A phenylalanine flanked by two alanines sits midway along a strand of 3-methylfumaryl-CoA hydratase from Alloalcanivorax marinus, the target here. A binder that lies against this strand meets a bulky aromatic ring with very small side chains on either side. The structures and binding outcomes described below all come from a structure prediction model; none has been measured.

Target sequence: MPRLPVAVGDTLETRRFEADSVQLFLYNAAIWNPHRIHYDLPYTQQAEGHPQLLIDGPLQGDWLTQMVEEWLDGHGVLTAFAYSNRLAAYLGDVLTGAGQVTECDEQGATLSLTLNNQNDKTTTVATARVRFQARA
Starting binder sequence: MSRVAIRVSGQLDPDEAWQIAHQLMSASEANGGGSAVVIEFDEDGDEARLYAPGVLDLDDEDDRELLEELMASGLTVTVQPLDDDDDDLFF

Predicted starting complex, target first:
């Protein structure tokens, strides 16, 4: 639950995200993503030149929306979300999610969010708008 | 093989907007494109406005099917051929 009043500069609790091969498989099945870079390691290494299977860009976005929802703890709703993947993330990476309030008033807030890999490089950036409300 | 840059925009059901965003970002990533999406929800939460650029490979049957579904969706879809040297991942 965000502590009221919310202030610019408040931070979200950081989260670690890591997918294993089973989680990656299930995610791709759930979103109907058939691309071989998420399940076919020889293809991904030899044809695409990546060191490992890729973590989906949309999975990273979903992890960041999860952080927002956990921060809201039922006391608000997401009203806008924009995100962009900046760097490939691979199976076995540990992604640390972080967030900060950049704008706020009595009605809502804007959050700036990132995922950083274990080498402290940003893989995804996002901005979320939220509206505060009584717990649903 | 023929890659294209596409831009999808418009209003639709929020669940469909998330589904399209997931599909388009996944396809774009597989084709070496950048991924970006903007989703805004209306005040009542009944509709979302989506903007999502992407890169598709029209020699890939799955990418062709996705483009056909997008074209049939009522959203605005623009398509621009990509130069082989154009690795501008402006997304």

The phenylalanine is the target's Phe81. In the starting design, the binder's second strand, residues 37 to 41, runs alongside it and pairs backbone to backbone with the target's Thr79, Phe81 and Tyr83. The binder's first helix covers a neighboring patch that includes the target's Asn33, His35, Gly57 and Pro58. Each step below changes the working design, which is the best version so far, and a change is kept only if predicted binding improves.

The first step combines Ala36Ile, in the loop just before the binder's second strand, with Ile39Thr, in the middle of that strand. The result is expected to be a weaker binder, so the working design stays as it is. Ile36 now rests against the target's Ser84, which Ala36 only grazed, and Thr39 keeps the backbone pairing with Phe81. A possible reason for the loss is that threonine is more polar than isoleucine and suits a spot beside Phe81 less well, though the two mutations are not separated.

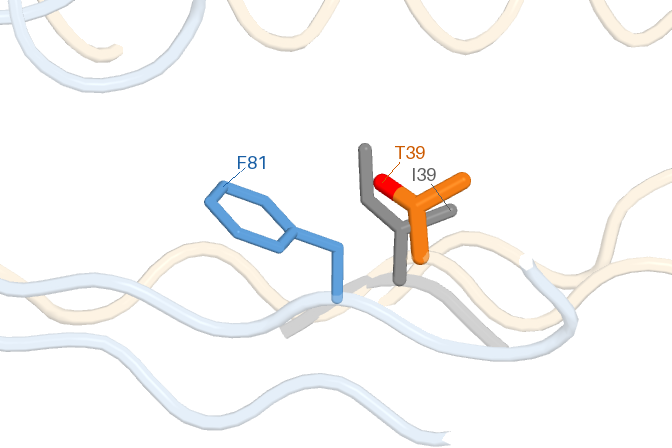
Close-up of Ile39Thr, with the old side chain in gray, the new one in orange and the target's Phe81 in blue. Only one of the repeated predictions is pictured each time, with dashes for its possible hydrogen bonds; a bond that most other predictions lack is treated as absent in the text.

Next come Glu29Asp on the first helix, Val37Asp at the start of the second strand and Glu43Ala in the loop after it. The calculation strongly disfavors this trio, and it is dropped. Before the change, Glu29 lies against the target's Leu54 and its side chain hydrogen-bonds to the backbone of Gly57, Val37 pairs with and touches Tyr83, and Glu43 sits near Arg131. The new complex is not predicted reliably enough to read its contacts. Aspartate has the same charge as glutamate but is shorter, so it may fail to reach Gly57.

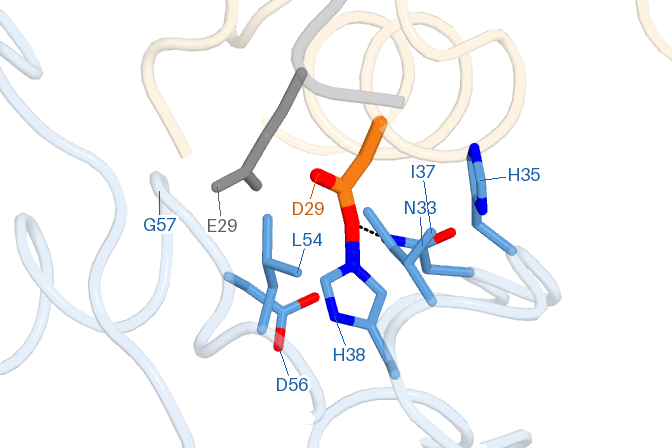
Close-up of Glu29Asp with the target's Asn33, His35, Ile37, His38, Leu54, Asp56 and Gly57.

The following step pairs Gln23Phe, on the first helix, with Phe41Ser, at the end of the second strand. By the model, this version is much less likely to bind, and the working design is kept. Gln23 has only a light contact with the target's Ile31, whereas Phe41 covers Leu78 and Thr79 and pairs with Thr79 through its backbone. Again the new pose is too uncertain to interpret. Serine is small and polar, so it probably cannot replace the greasy surface of the phenylalanine.

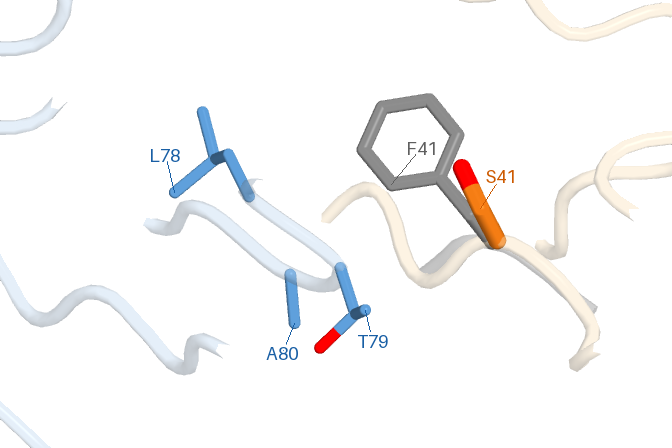
Close-up of Phe41Ser with the target's Leu78, Thr79 and Ala80.

Glu43Ala returns, this time with Phe91Leu at the binder's last residue. Predicted binding is essentially unchanged, and neither mutation is carried forward. Ala43 forms a backbone hydrogen bond to the target's Arg131, Leu91 grazes Asn85 where Phe91 grazed Ser84, His22 gains contact with Ile31, and Ser35 hydrogen-bonds to Asn85. Neither original side chain had a firm hold on the target, which may be why replacing them costs little.

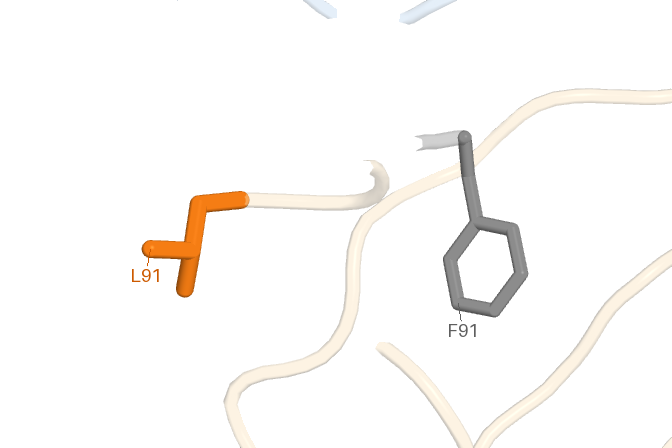
Close-up of Phe91Leu, with the old binder laid onto the new pose; no target residue is close enough to be drawn.

Ala30Gln, on the helix face toward the target's His35, is now tried with Glu43Ser. The pair is disfavored by the calculation, and the working design does not change. Gln30 still lies against His35 and even adds a hydrogen bond to it, while Ser43 stays loosely near Arg131 as Glu43 did. The contacts do not explain the drop; an added hydrogen bond is no guarantee of a better prediction.

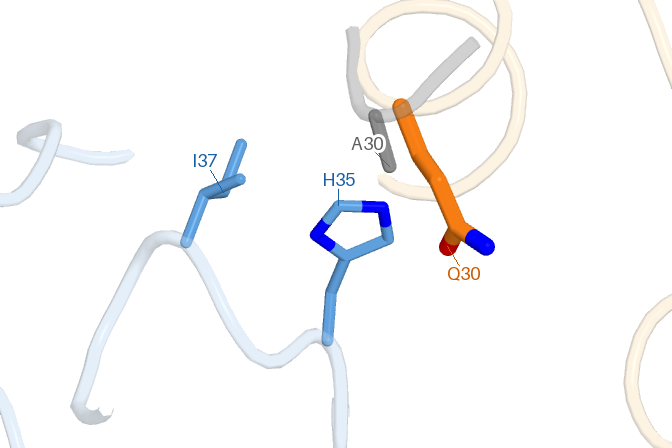
Close-up of Ala30Gln with the target's His35 and Ile37.

Position 29 is tested again with Glu29Leu, alongside Val38Ile in the second strand. A far weaker binder is expected, and both mutations are discarded. Glu29 had been bonded to the backbone of Gly57, and Val38 had been resting on the target's Ala82; no trustworthy pose shows what replaces them. Leucine's side chain cannot form hydrogen bonds, so the link to Gly57 is presumably lost.

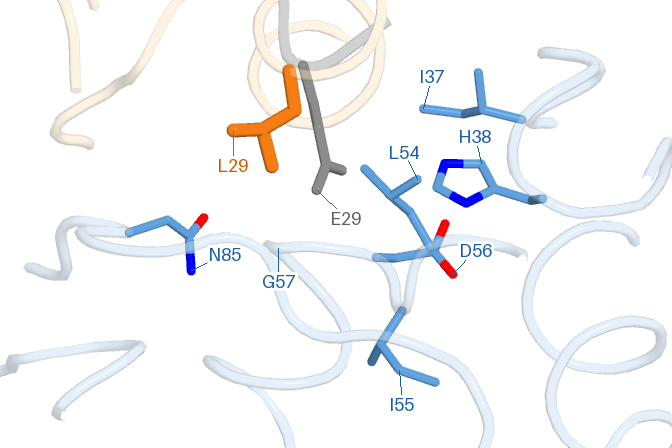
Close-up of Glu29Leu with the target's Ile37, His38, Leu54, Ile55, Asp56, Gly57 and Asn85.

Three mutations come together next: Ser26Asn on the first helix, Ala36Leu in the loop and Val37Asp in the strand. Predicted binding is reduced, and the working design holds. Asn26 keeps the hydrogen bond to the target's Asn33 and adds contact with Pro58, Leu36 settles against Tyr83, and Met25 gains Gly57. Asp37 keeps both its backbone pairing and its contact with Tyr83. Placing a charged group against that aromatic side chain may be part of the cost.

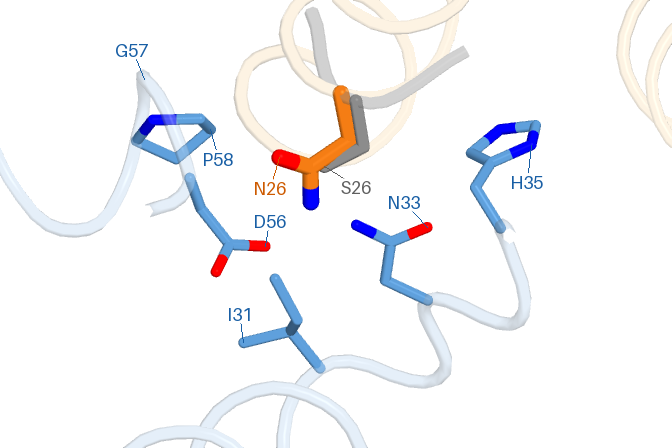
Close-up of Ser26Asn with the target's Ile31, Asn33, His35, Asp56, Gly57 and Pro58.

Pro14Arg, near the start of the first helix, joins Ser26Ala further along it. This combination is favored by the calculation, and both mutations enter the working design. Neither Pro14 nor Arg14 has a steady contact with the target. Ala26 gives up the hydrogen bond to Asn33 but still touches it, while His22 gains contacts with the target's Ile31 and Asp62. The hydrogen bond from Ser26 therefore seems dispensable, though which mutation helps is not settled.

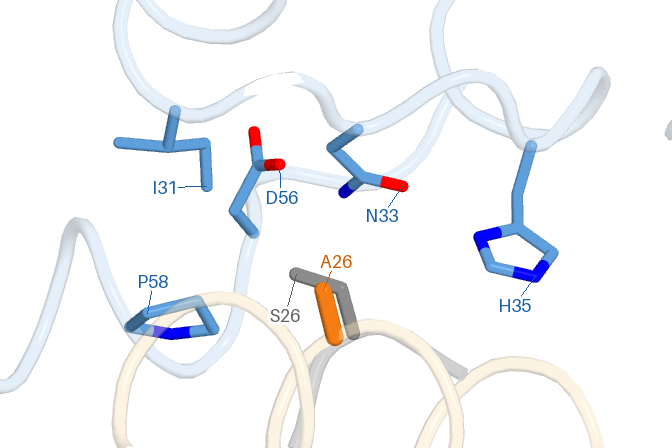
Close-up of Ser26Ala with the target's Ile31, Asn33, His35, Asp56 and Pro58.

From this new base, His22Asn on the first helix is combined with Phe91Ala at the chain end. The model expects weaker binding, and the pair is rejected. His22 touches the target's Ile31, Pro58 and Asp62 and hydrogen-bonds to Asp62; Asn22 retains only Pro58. Phe91 merely grazed Arg86, and Ala91 touches nothing steadily. The smaller asparagine side chain may simply cover less of the target.

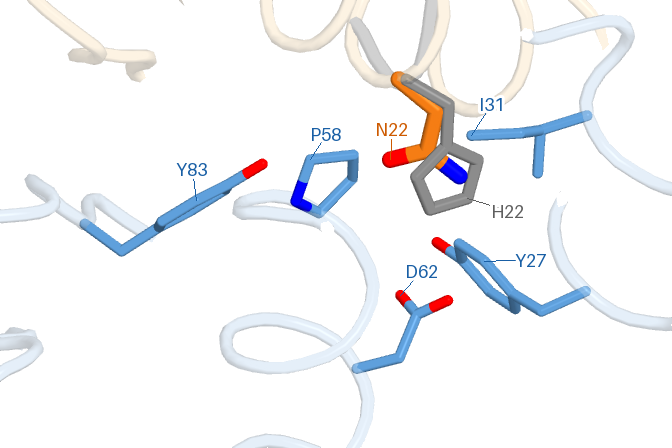
Close-up of His22Asn with the target's Tyr27, Ile31, Pro58, Asp62 and Tyr83.

The next set is Ala27Ser and Glu29Arg on the first helix, plus Asp62Glu on the binder's second helix. This version is much less likely to bind, by the model, and nothing is kept. Ser27 stays near the target's His35, and the binder's Glu62 touches Pro34 just as its Asp62 did. Arg29, however, loses the hydrogen bond to the backbone of Gly57 and only skims Arg86, Leu87 and Ala88. Reversing the charge at position 29 is the likeliest source of trouble.

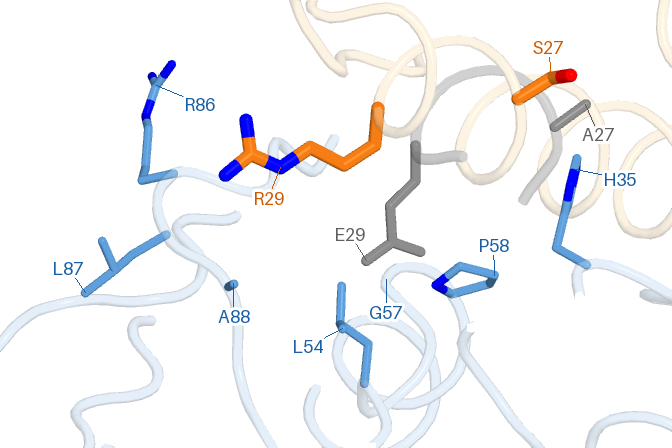
Close-up of Glu29Arg and Ala27Ser with the target's His35, Leu54, Gly57, Pro58, Arg86, Leu87 and Ala88.

Gln23Arg, Val38Ala and Phe91Ala are then made together. The calculation sees no real difference, so the working design remains in place. Arg23 stays loosely near the target's Ile31, Ala38 only skims Phe81 and Ala82, and Ala91 has no steady contact. Ile39 gains contact with Phe81, while Met25 loses Tyr83. Alanine is smaller than valine, yet the lost contact at position 38 appears tolerable in this combination.

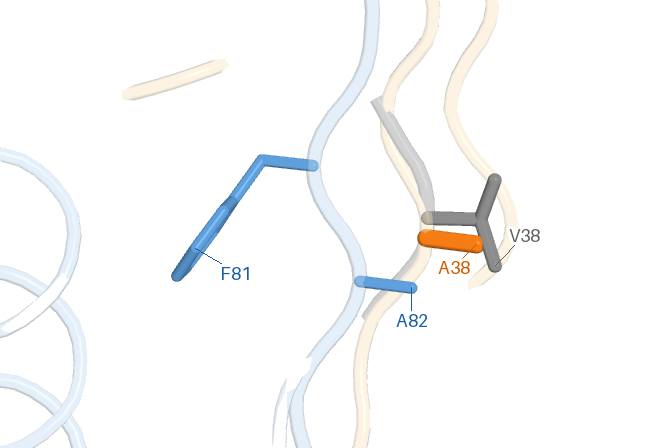
Close-up of Val38Ala with the target's Phe81 and Ala82.

Gln23Arg and Glu29Arg reappear, now with Val37Ala in the second strand. Predicted binding is sharply reduced, and all three are set aside. Arg23 has no steady contact. Arg29 again lacks the bond to Gly57, lying loosely near the target's Leu54 and Ala88, and Ala37 keeps its backbone pairing with Tyr83 but loses the side-chain contact. The positive charge at position 29 is again a plausible cause, though Val37Ala may contribute.

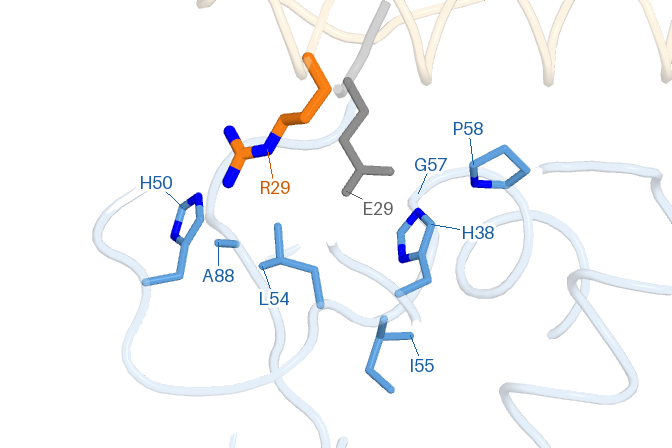
Close-up of Glu29Arg with the target's His38, His50, Leu54, Ile55, Gly57, Pro58 and Ala88.

Two neighbors on the first helix change next, His22Asn and Gln23Arg. The outcome is a weaker expected binder, and the working design stands. Arg23 grazes the target's Ile31 and Trp32 just as Gln23 did, whereas Asn22 once more keeps Pro58 and loses Ile31 and Asp62. The smaller side chain at position 22 is the more likely culprit.

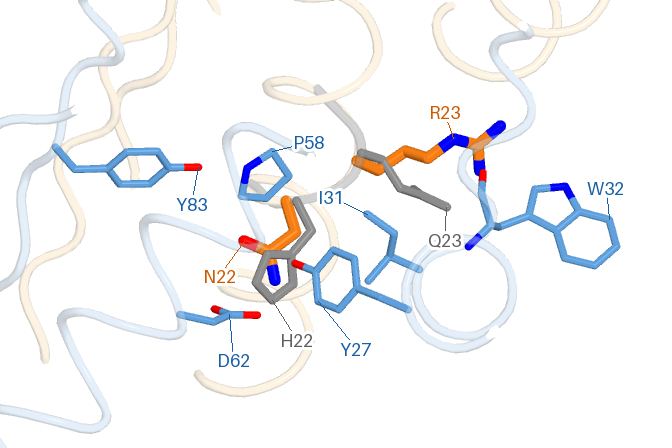
Close-up of His22Asn and Gln23Arg with the target's Tyr27, Ile31, Trp32, Pro58, Asp62 and Tyr83.

Phe41Leu, at the end of the second strand, is tried with Phe91Tyr. The model disfavors the pair, and neither is adopted. Leu41 keeps the backbone pairing and side-chain contact with the target's Thr79 but loses Leu78, and Tyr91 has no steady contact. Leucine is greasy but lacks an aromatic ring, which may leave this end of the strand less well covered.

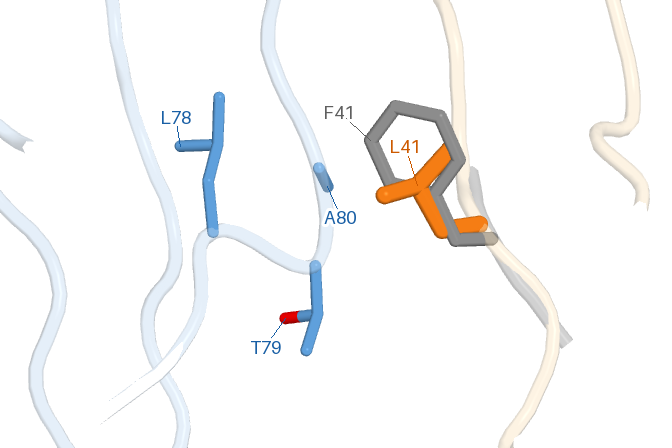
Close-up of Phe41Leu with the target's Leu78, Thr79 and Ala80.

Ser35Gly, in the loop leading into the second strand, is paired with Phe90Leu near the chain end. Predicted binding is improved, and both mutations join the working design. Gly35 keeps its backbone hydrogen bonds to the target's Ser84 and Asn85, giving up only the side-chain contact with Asn85. Position 90 has no steady contact before or after, and Glu29 regains Leu54. At position 35 the backbone seems to matter more than the side chain.

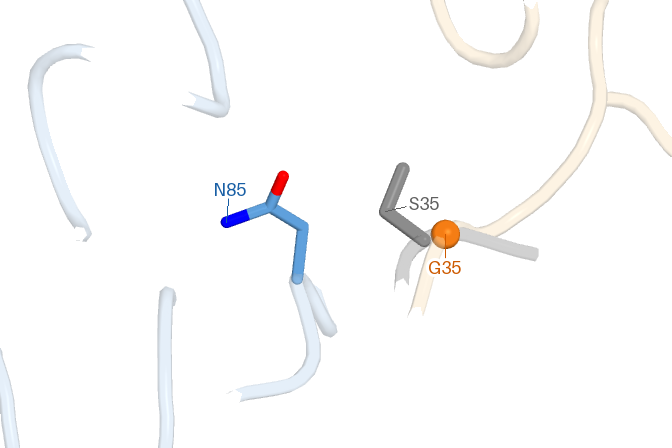
Close-up of Ser35Gly with the target's Asn85.

His22Asn comes back with two new partners, Asn31Lys at the far end of the first helix and Ile39Val in the second strand. This time a stronger binder is expected, and all three are carried forward. Asn22 again keeps only Pro58, Lys31 has no steady contact, and Val39 retains its backbone pairing with Phe81 but not its side-chain contact. Elsewhere, Arg14 now hydrogen-bonds to the backbone of the target's Leu78, Trp18 reaches Thr65 and Met25 reaches Gly57. Against that, Ala26 loses Asn33, Glu29 loses Leu54 and Gly35 loses its pairing with Asn85. The new bond from Arg14 may help offset these losses, but no single mutation can be credited.

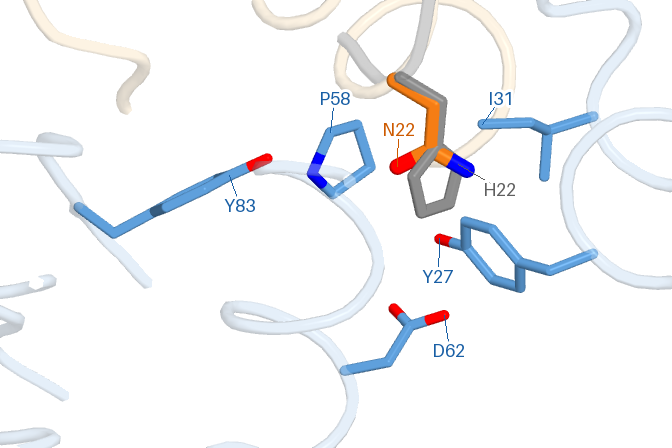
Close-up of His22Asn with the target's Tyr27, Ile31, Pro58, Asp62 and Tyr83.

Finally, Ala36Gly in the loop is tested with Phe41Tyr in the strand. Predicted binding stays level, and the working design is left alone. Gly36 still grazes the target's Tyr83 and Ser84, and Tyr41 keeps both the pairing and the contact with Thr79. Trp18 gains Gly61 and Asp62, while Met25 loses Gly57 and Asn85 and Leu89 loses Val125. Tyrosine retains the aromatic ring, which may be why position 41 accepts it.

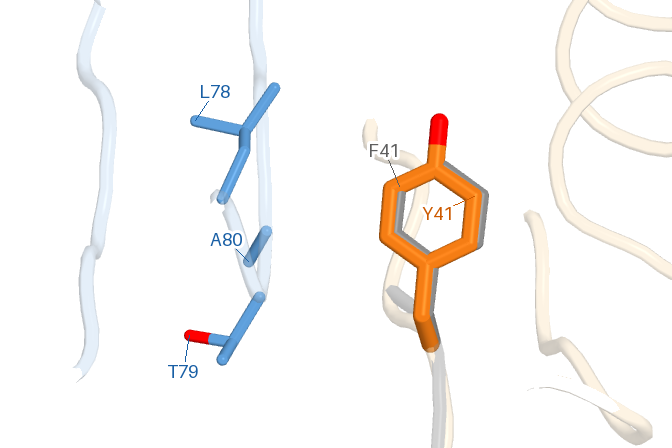
Close-up of Phe41Tyr with the target's Leu78, Thr79 and Ala80.

The best design overall is therefore the one that gained His22Asn, Asn31Lys and Ile39Val, on top of Pro14Arg, Ser26Ala, Ser35Gly and Phe90Leu. It is predicted to be a much stronger binder than the starting design.

Final binder sequence: MSRVAIRVSGQLDRDEAWQIANQLMAASEAKGGGGAVVVEFDEDGDEARLYAPGVLDLDDEDDRELLEELMASGLTVTVQPLDDDDDDLLF

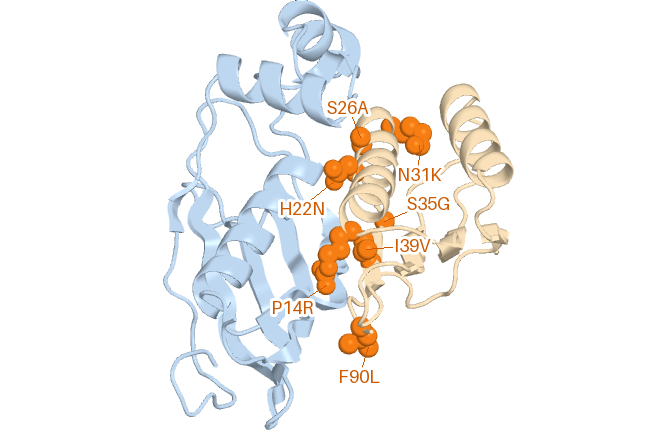
The whole final complex, with the target in pale blue, the binder in pale orange and the side chains that differ from the start as orange spheres.

What the predictions favor for this target is a strand that pairs with the Phe81 strand and a helix that covers the patch around Gly57 and Pro58. On the strand, position 41 wants an aromatic side chain beside Thr79: tyrosine holds level, while leucine and serine appear only in weaker combinations. Position 37 favors valine next to Tyr83, since aspartate and alanine both occur in losing sets. Position 39 accepts valine or isoleucine, and threonine looks less suitable. Position 38 tolerates alanine in one combination.

On the helix, position 29 gives the most consistent signal. Glutamate bonds to the backbone of Gly57, and every set replacing it with aspartate, leucine or arginine falls sharply, although always with other mutations present. Position 30 seems best left as a small alanine facing His35. Position 26 can be alanine, and position 35 can be glycine because its backbone carries the contact. Position 22 depends on context: asparagine sits in two weaker combinations and one stronger one. An arginine at position 14 can reach the backbone of Leu78.

The changes to avoid are losing or reversing the charge at position 29, placing a charge against Tyr83, and trimming the aromatic at position 41. It is also unwise to judge a mutation by its hydrogen bonds alone, since Ala30Gln gains one in a weaker design and Ser26Ala loses one in a stronger design.